Engineer: The target is a ChrR-like cupin domain-containing protein from Enterobacterales: MHKRTLASLHYENMPYDGVHYHILKRETPGHTALLKLDAGSRQPARFHPGWVKLMVLSGELKVDDQTLQPHEMLIIPANTAYTVQAITEVICLAISELDGAELAR

The starting design is an 81-residue minibinder: DLDPSSVEFDVTLDGDIVSVWATDLDSDDPKFEEVARVSLDDFKAGNFTLKGFDDDIEAVYENNVATLTFKDFVIRLLLPQ

Structure prediction before any mutation:
């Protein structure tokens, strides 16, 4: 069992402005991360080989045409492109089923 | 060489220049590092390699998605629009 607290976490930067992350746990395959988004920041469109679950812990997060309030979750199917925009400063829990690379067939 | 299965990839586009970014999720300090910086034409053609991987890239580009095969692994990167 592993307990994680969110206070005083060090966030790394995504390769674009205003989006930060901290890896809480890697499940292999897959990982659990926190995303911290500055108000007004955007994550460019991307998709994943597995599903992703996004749960807003604080702030308002727009995912495509939907706005998530705190304690709301969006379940994104595998290979589904989506964009993310923070309306306010956002802390979001992101759970990914799979990581980036797959064995070639 | 890194195990591609422990790596998360991302892509950014600045004008005609594509940057490919990678972070090792198993690292104590998983930061995104630039592993390729190439023209859009070379990116689409797979005329580049990723830093830390010696293998040639086979690229298929369709519908704004690059499917890159290297070192017996495949990644799919969506170019920003």

Where do they meet?

Analyst: The binder's strand 6 runs along target A101 to A104 and also reaches A45 to F47. Its strands 1 and 2 and the following loop cover target P15, Y21, R26 and R46. All structures and outcomes here are computed predictions, with no experiment behind them.

Engineer: What about I to F at position 75 with R to D at 76, in strand 6?

Analyst: The variant ranks far worse, with no reliable placement on the target. Binder I75 rested on target A101, while R76 lay against target F47 and hydrogen-bonded to N79. Aspartate is probably too short for that role, but the bulkier F75 could also be responsible.

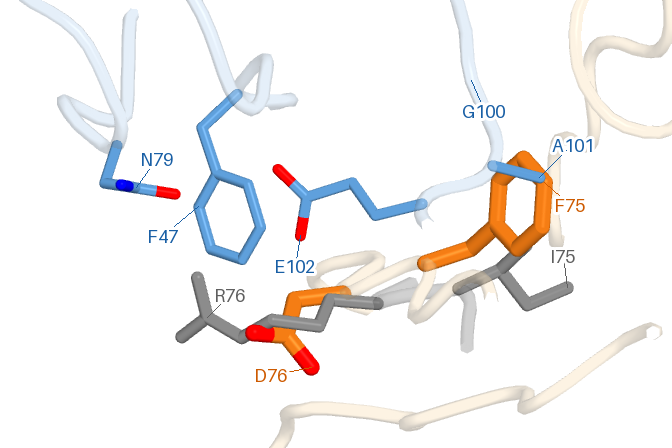
R76D and I75F, overlaid on the earlier pose near target F47, N79 and A101, with old side chains gray, new ones orange and target residues blue. Each close-up shows one of several predicted models, with close polar atoms joined by dashes; only those that persist from model to model count as bonds in the text.

Engineer: And D to M at loop position 72 with R to F at 76?

Analyst: Binding is predicted to weaken greatly, and the complex is uncertain. Binder D72 bonded to target A104 through its backbone, which methionine could also do. Phenylalanine cannot replace arginine's hydrogen bond to target N79, though neither substitution is isolated.

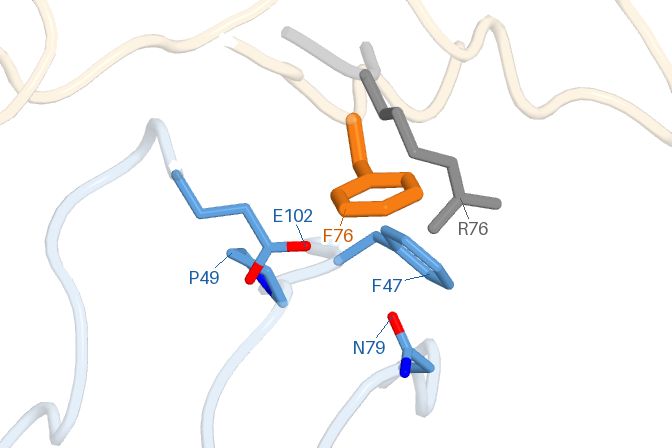
R76F beside target F47 and N79.

Engineer: How about E to Q at position 8 in strand 1, with D to I at loop position 26?

Analyst: The pair is predicted to be neutral, so the starting design stays the incumbent. Binder Q8 trades a salt bridge with target R46 and a bond to the G100 backbone for a hydrogen bond to H31. Binder I26 only grazes target R26, losing another salt bridge. Neither charge pair appears essential.

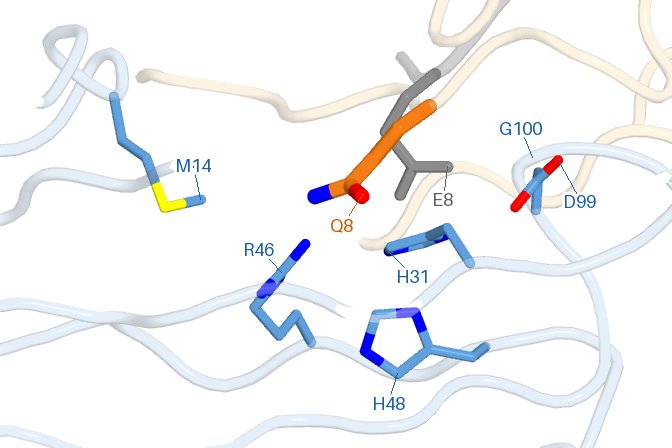
E8Q among target H31, R46 and G100.

Engineer: P to Q at loop position 30, with R to M at 76?

Analyst: This is predicted to impair binding severely, leaving no trustworthy pose. Binder P30 made a backbone hydrogen bond to target Y21, and its ring may hold the loop in shape. Methionine lacks arginine's polar tip. All three variants replacing R76 fare badly, which suggests it matters, although each carries a second substitution.

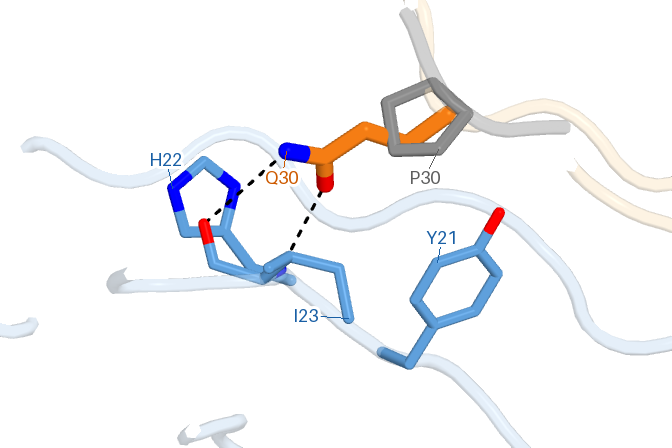
P30Q near target Y21 and I23.

Engineer: What of T to E at position 23 in strand 2, with V to T at 74?

Analyst: It ranks far worse, and the binder cannot be placed with confidence. Binder T23 just brushed target Y21, while V74 paired backbones with target E102 and leaned on A104. A charge beside the aromatic ring or a hydroxyl in a nonpolar contact might be the cause.

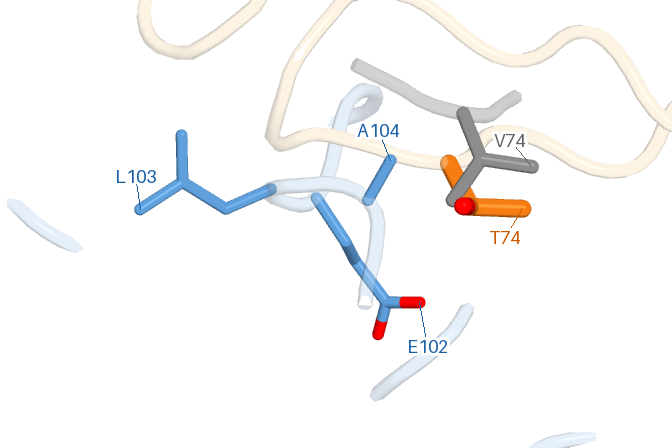
V74T overlaid on the earlier pose, beside target E102 to A104.

Engineer: And D to H at position 10, in strand 1?

Analyst: That is predicted to strengthen binding, and it becomes the incumbent. Aspartate touched target P15 and formed a salt bridge with R46. Histidine fits against M14, P15, Y16 and R46, hydrogen-bonding to the last two. The binder's F9 backbone also gains a bond to target R46, though its E8 and I75 lose contacts with target G100 and A101. A ring offering both surface and polar atoms seems to suit this spot better than a small acid.

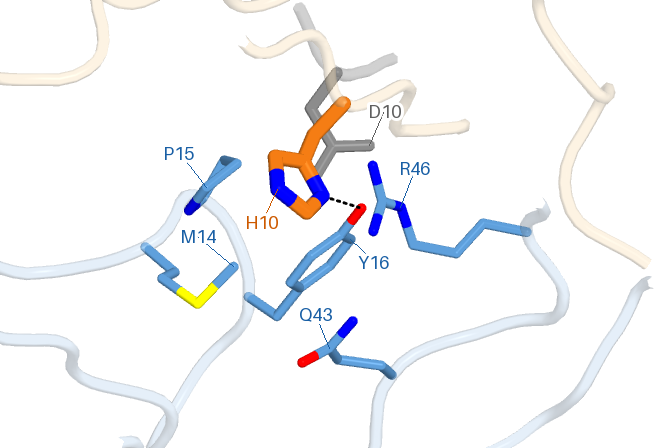
D10H among target M14, P15, Y16 and R46.

Engineer: P to S at loop position 4, with H back to D at 10?

Analyst: The variant is predicted to be strongly deleterious, with no dependable pose. It removes histidine's contacts, yet the starting design had a defined pose with aspartate. The only difference from that design is S4, so proline's rigidity may matter, despite its faint contact with target G100 and A101.

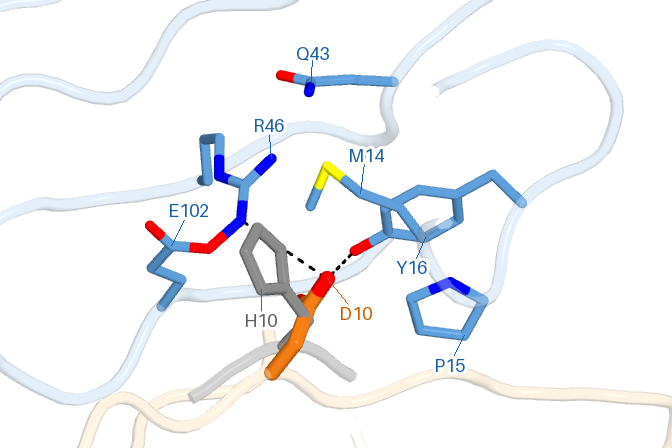
H10D near target P15, Y16 and R46.

Engineer: What about S to D at loop position 6, with L to F at 78 in strand 6?

Analyst: This one is predicted to bind more weakly. Binder D6 gains a salt bridge to target R26 but sits near the like-charged D99, both of which serine merely skimmed. Binder F78 meets target A45, R46 and F47, as leucine did. Repulsion or extra bulk could explain the drop.

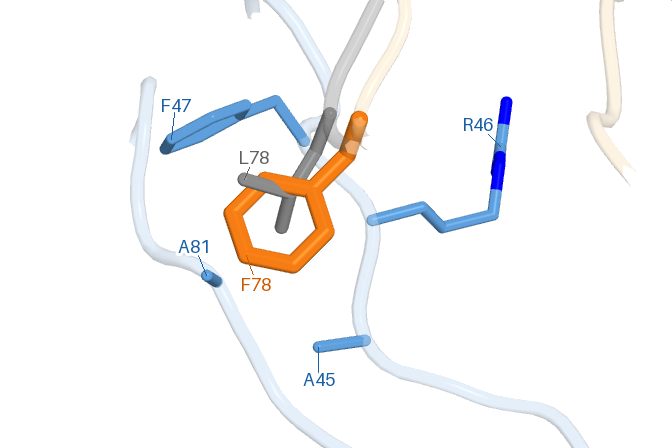
L78F against target A45, R46 and F47.

Engineer: And L to N at 78, alone?

Analyst: It ranks about the same, leaving the incumbent in place. Asparagine keeps those three neighbors and adds a hydrogen bond to the target's F47 backbone. Elsewhere, binder L25 and D26 gain bonds to target R26 and T28, while binder E8 and H10 lose polar links to target R46. Position 78 apparently accepts a polar side chain of leucine's size.

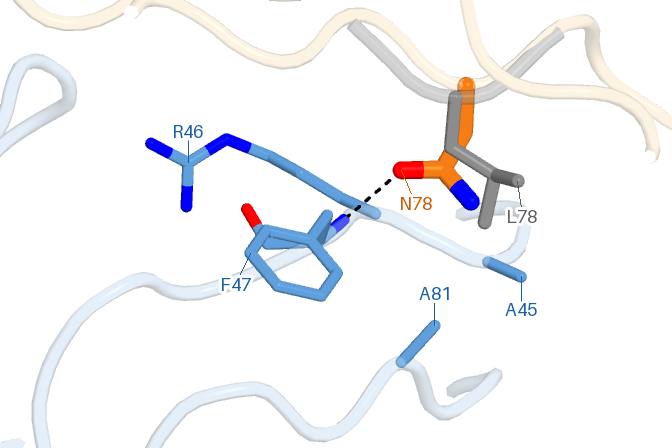
L78N beside target A45, R46 and F47.

Engineer: P to R at 4, with F to K at loop position 32?

Analyst: Together they are predicted to weaken binding sharply, and no convincing complex emerges. Binder F32 covered target M14, P15 and Y21, a largely nonpolar patch that probably suits lysine poorly. P4 is also replaced again, so the cause is unresolved.

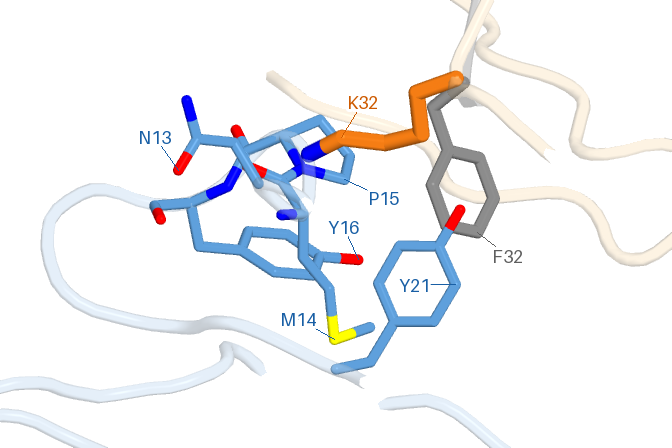
F32K overlaid on the earlier pose, near target M14, P15 and Y21.

Engineer: E to R at 8 with F to Y at 9, both in strand 1?

Analyst: The variant ranks far worse and has no settled pose. Binder E8 formed a salt bridge with target R46, so arginine could be repelled there. Binder F9 lay against target G100 and bonded to R46 through its backbone, and an added hydroxyl may not fit.

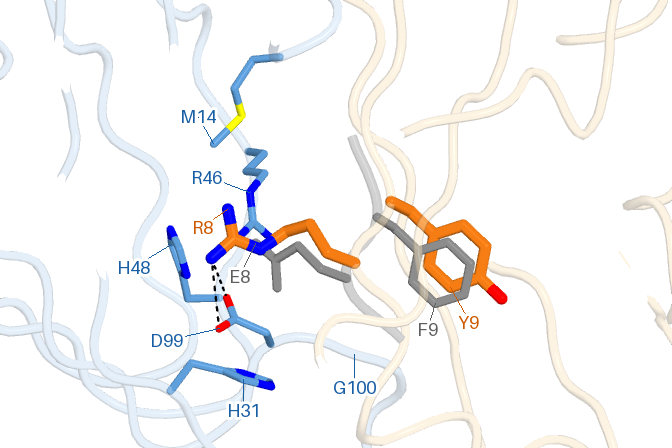
E8R and F9Y near target H31, R46 and G100.

Engineer: How about T to V at 12 in strand 1, with F to Y at 73 in strand 6?

Analyst: Predicted binding is essentially unchanged, and neither is kept. Binder V12 still touches target P15 and Y16, and Y73 still meets target A101 and L103. Binder V11 adds a backbone bond to target Y16. Similar shapes appear to do similar work here.

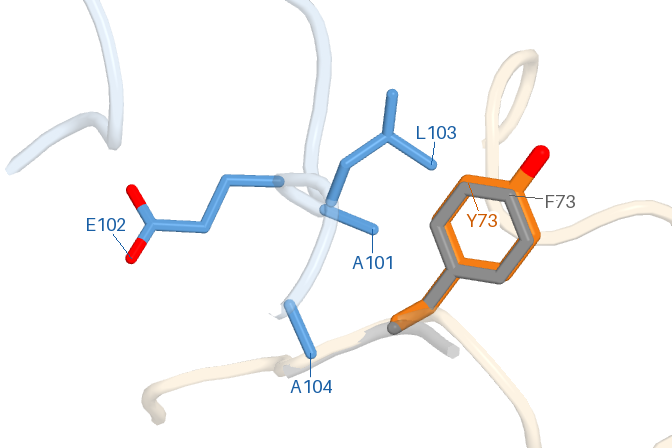
F73Y alongside target A101 and L103.

Engineer: T to L at 23, with F to L at 73?

Analyst: This variant is predicted to bind much more tightly, and both substitutions join H10 in the incumbent. Binder L23 now sits against target Y21, which threonine hardly reached, while L73 retains target A101 and L103. Binder S6 gains a hydrogen bond to target R26, and E8 loses its salt bridge. Nonpolar cover for the tyrosine is a plausible reason, but a better fit at 73 could contribute.

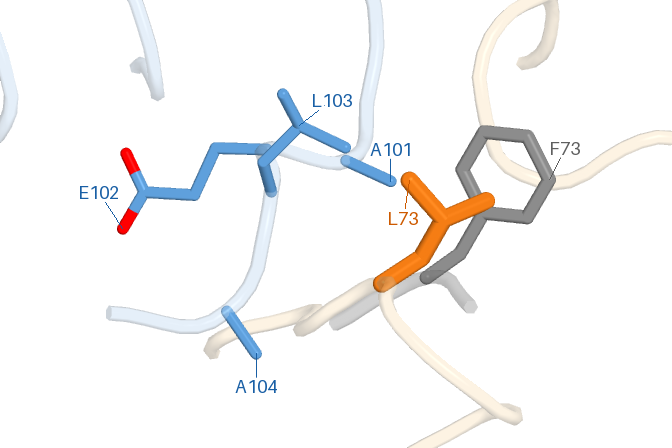
F73L next to target A101 and L103.

Engineer: What about E to F at 8, with L to Y at 73?

Analyst: It ranks far worse. Binder F8 contacts target R46 and H48 but gives up glutamate's hydrogen bond to H31. Binder H10 and T12 lose links to target Y16, and R76 loses its bond to target N79. Y73 keeps leucine's neighbors, although undoing L73 may also cost something.

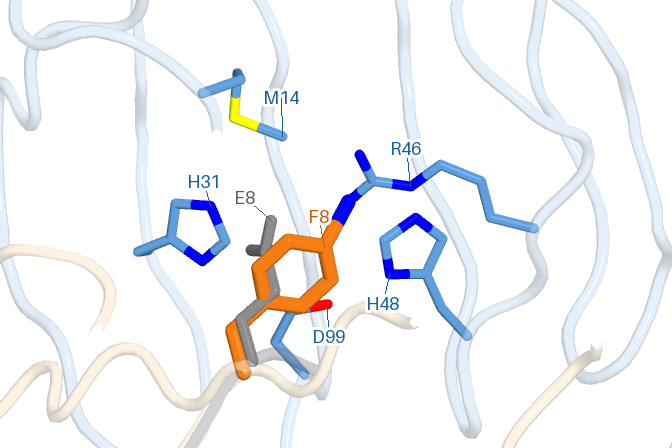
E8F among target H31, R46 and H48.

Engineer: And E to V at 8, alone?

Analyst: That substitution is predicted to impair binding greatly. Valine scarcely reaches target H31 or R46, and the binder loses the F9 backbone bond to target R46 and the H10 and T12 links to target Y16. Since glutamine was tolerated earlier, position 8 seems to need a long, polar side chain that is not positive, which may steady strand 1.

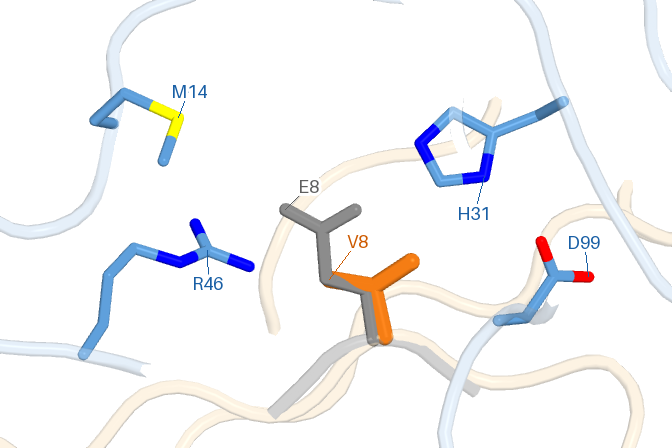
E8V near target H31, R46 and D99.

Engineer: V to T at 7 with F to L at 9, in strand 1?

Analyst: The pair is predicted to be beneficial and is carried forward. Binder T7 loses valine's backbone bond to target G100, and L9 leaves G100 while keeping its backbone bond to R46. Meanwhile, binder P4 and S5 form backbone bonds with target A101 and G100, and the L25 backbone bonds to target R26 as the S6 bond disappears. The binder's N-terminal loop may settle better, but neither substitution can be credited alone.

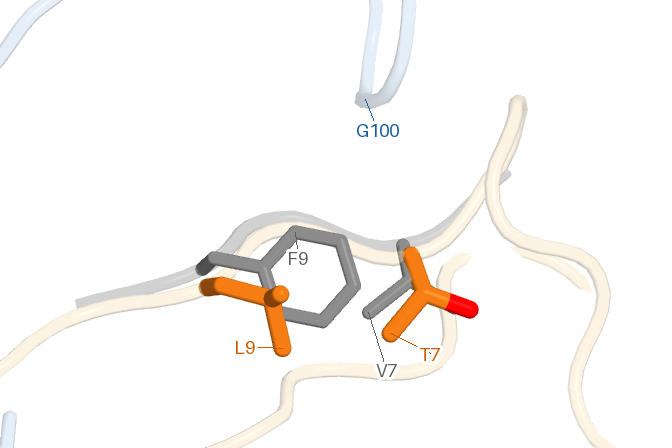
F9L and V7T near target G100.

Engineer: Which design is best overall?

Analyst: That one, carrying T7, L9, H10, L23 and L73. It ranks far better than the start, with a confidently predicted interface: DLDPSSTELHVTLDGDIVSVWALDLDSDDPKFEEVARVSLDDFKAGNFTLKGFDDDIEAVYENNVATLTFKDLVIRLLLPQ

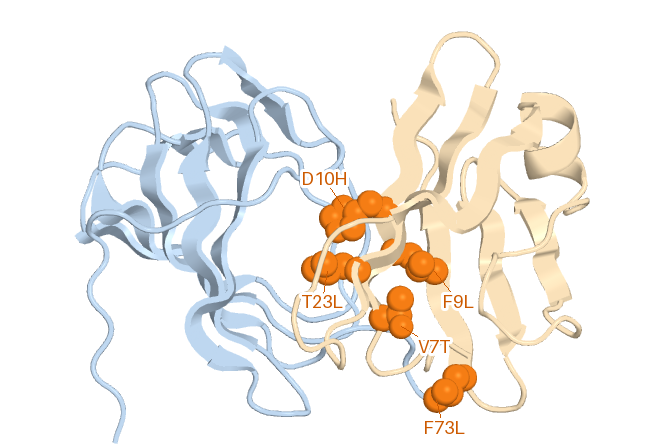
The final complex, with the target pale blue, the binder pale orange and side chains that differ from the start as orange spheres.

Engineer: So what does this target want from a binder?

Analyst: The predictions favor backbone pairing with target G100 to A104, through binder positions 4, 5, 72 and 74. They favor histidine at 10 against target P15, Y16 and R46, and glutamate or perhaps glutamine at 8. On evidence from paired substitutions, they favor leucines at 23 and 73, against target Y21 and L103, and keeping P4, F32 and R76, the last spanning target F47 and N79. Position 78 takes leucine or asparagine.

They argue against nonpolar residues at 8 and, less certainly, against a positive charge there or any charge at 23 or 32. Close packing and hydrogen bonds appear to count for more than salt bridges.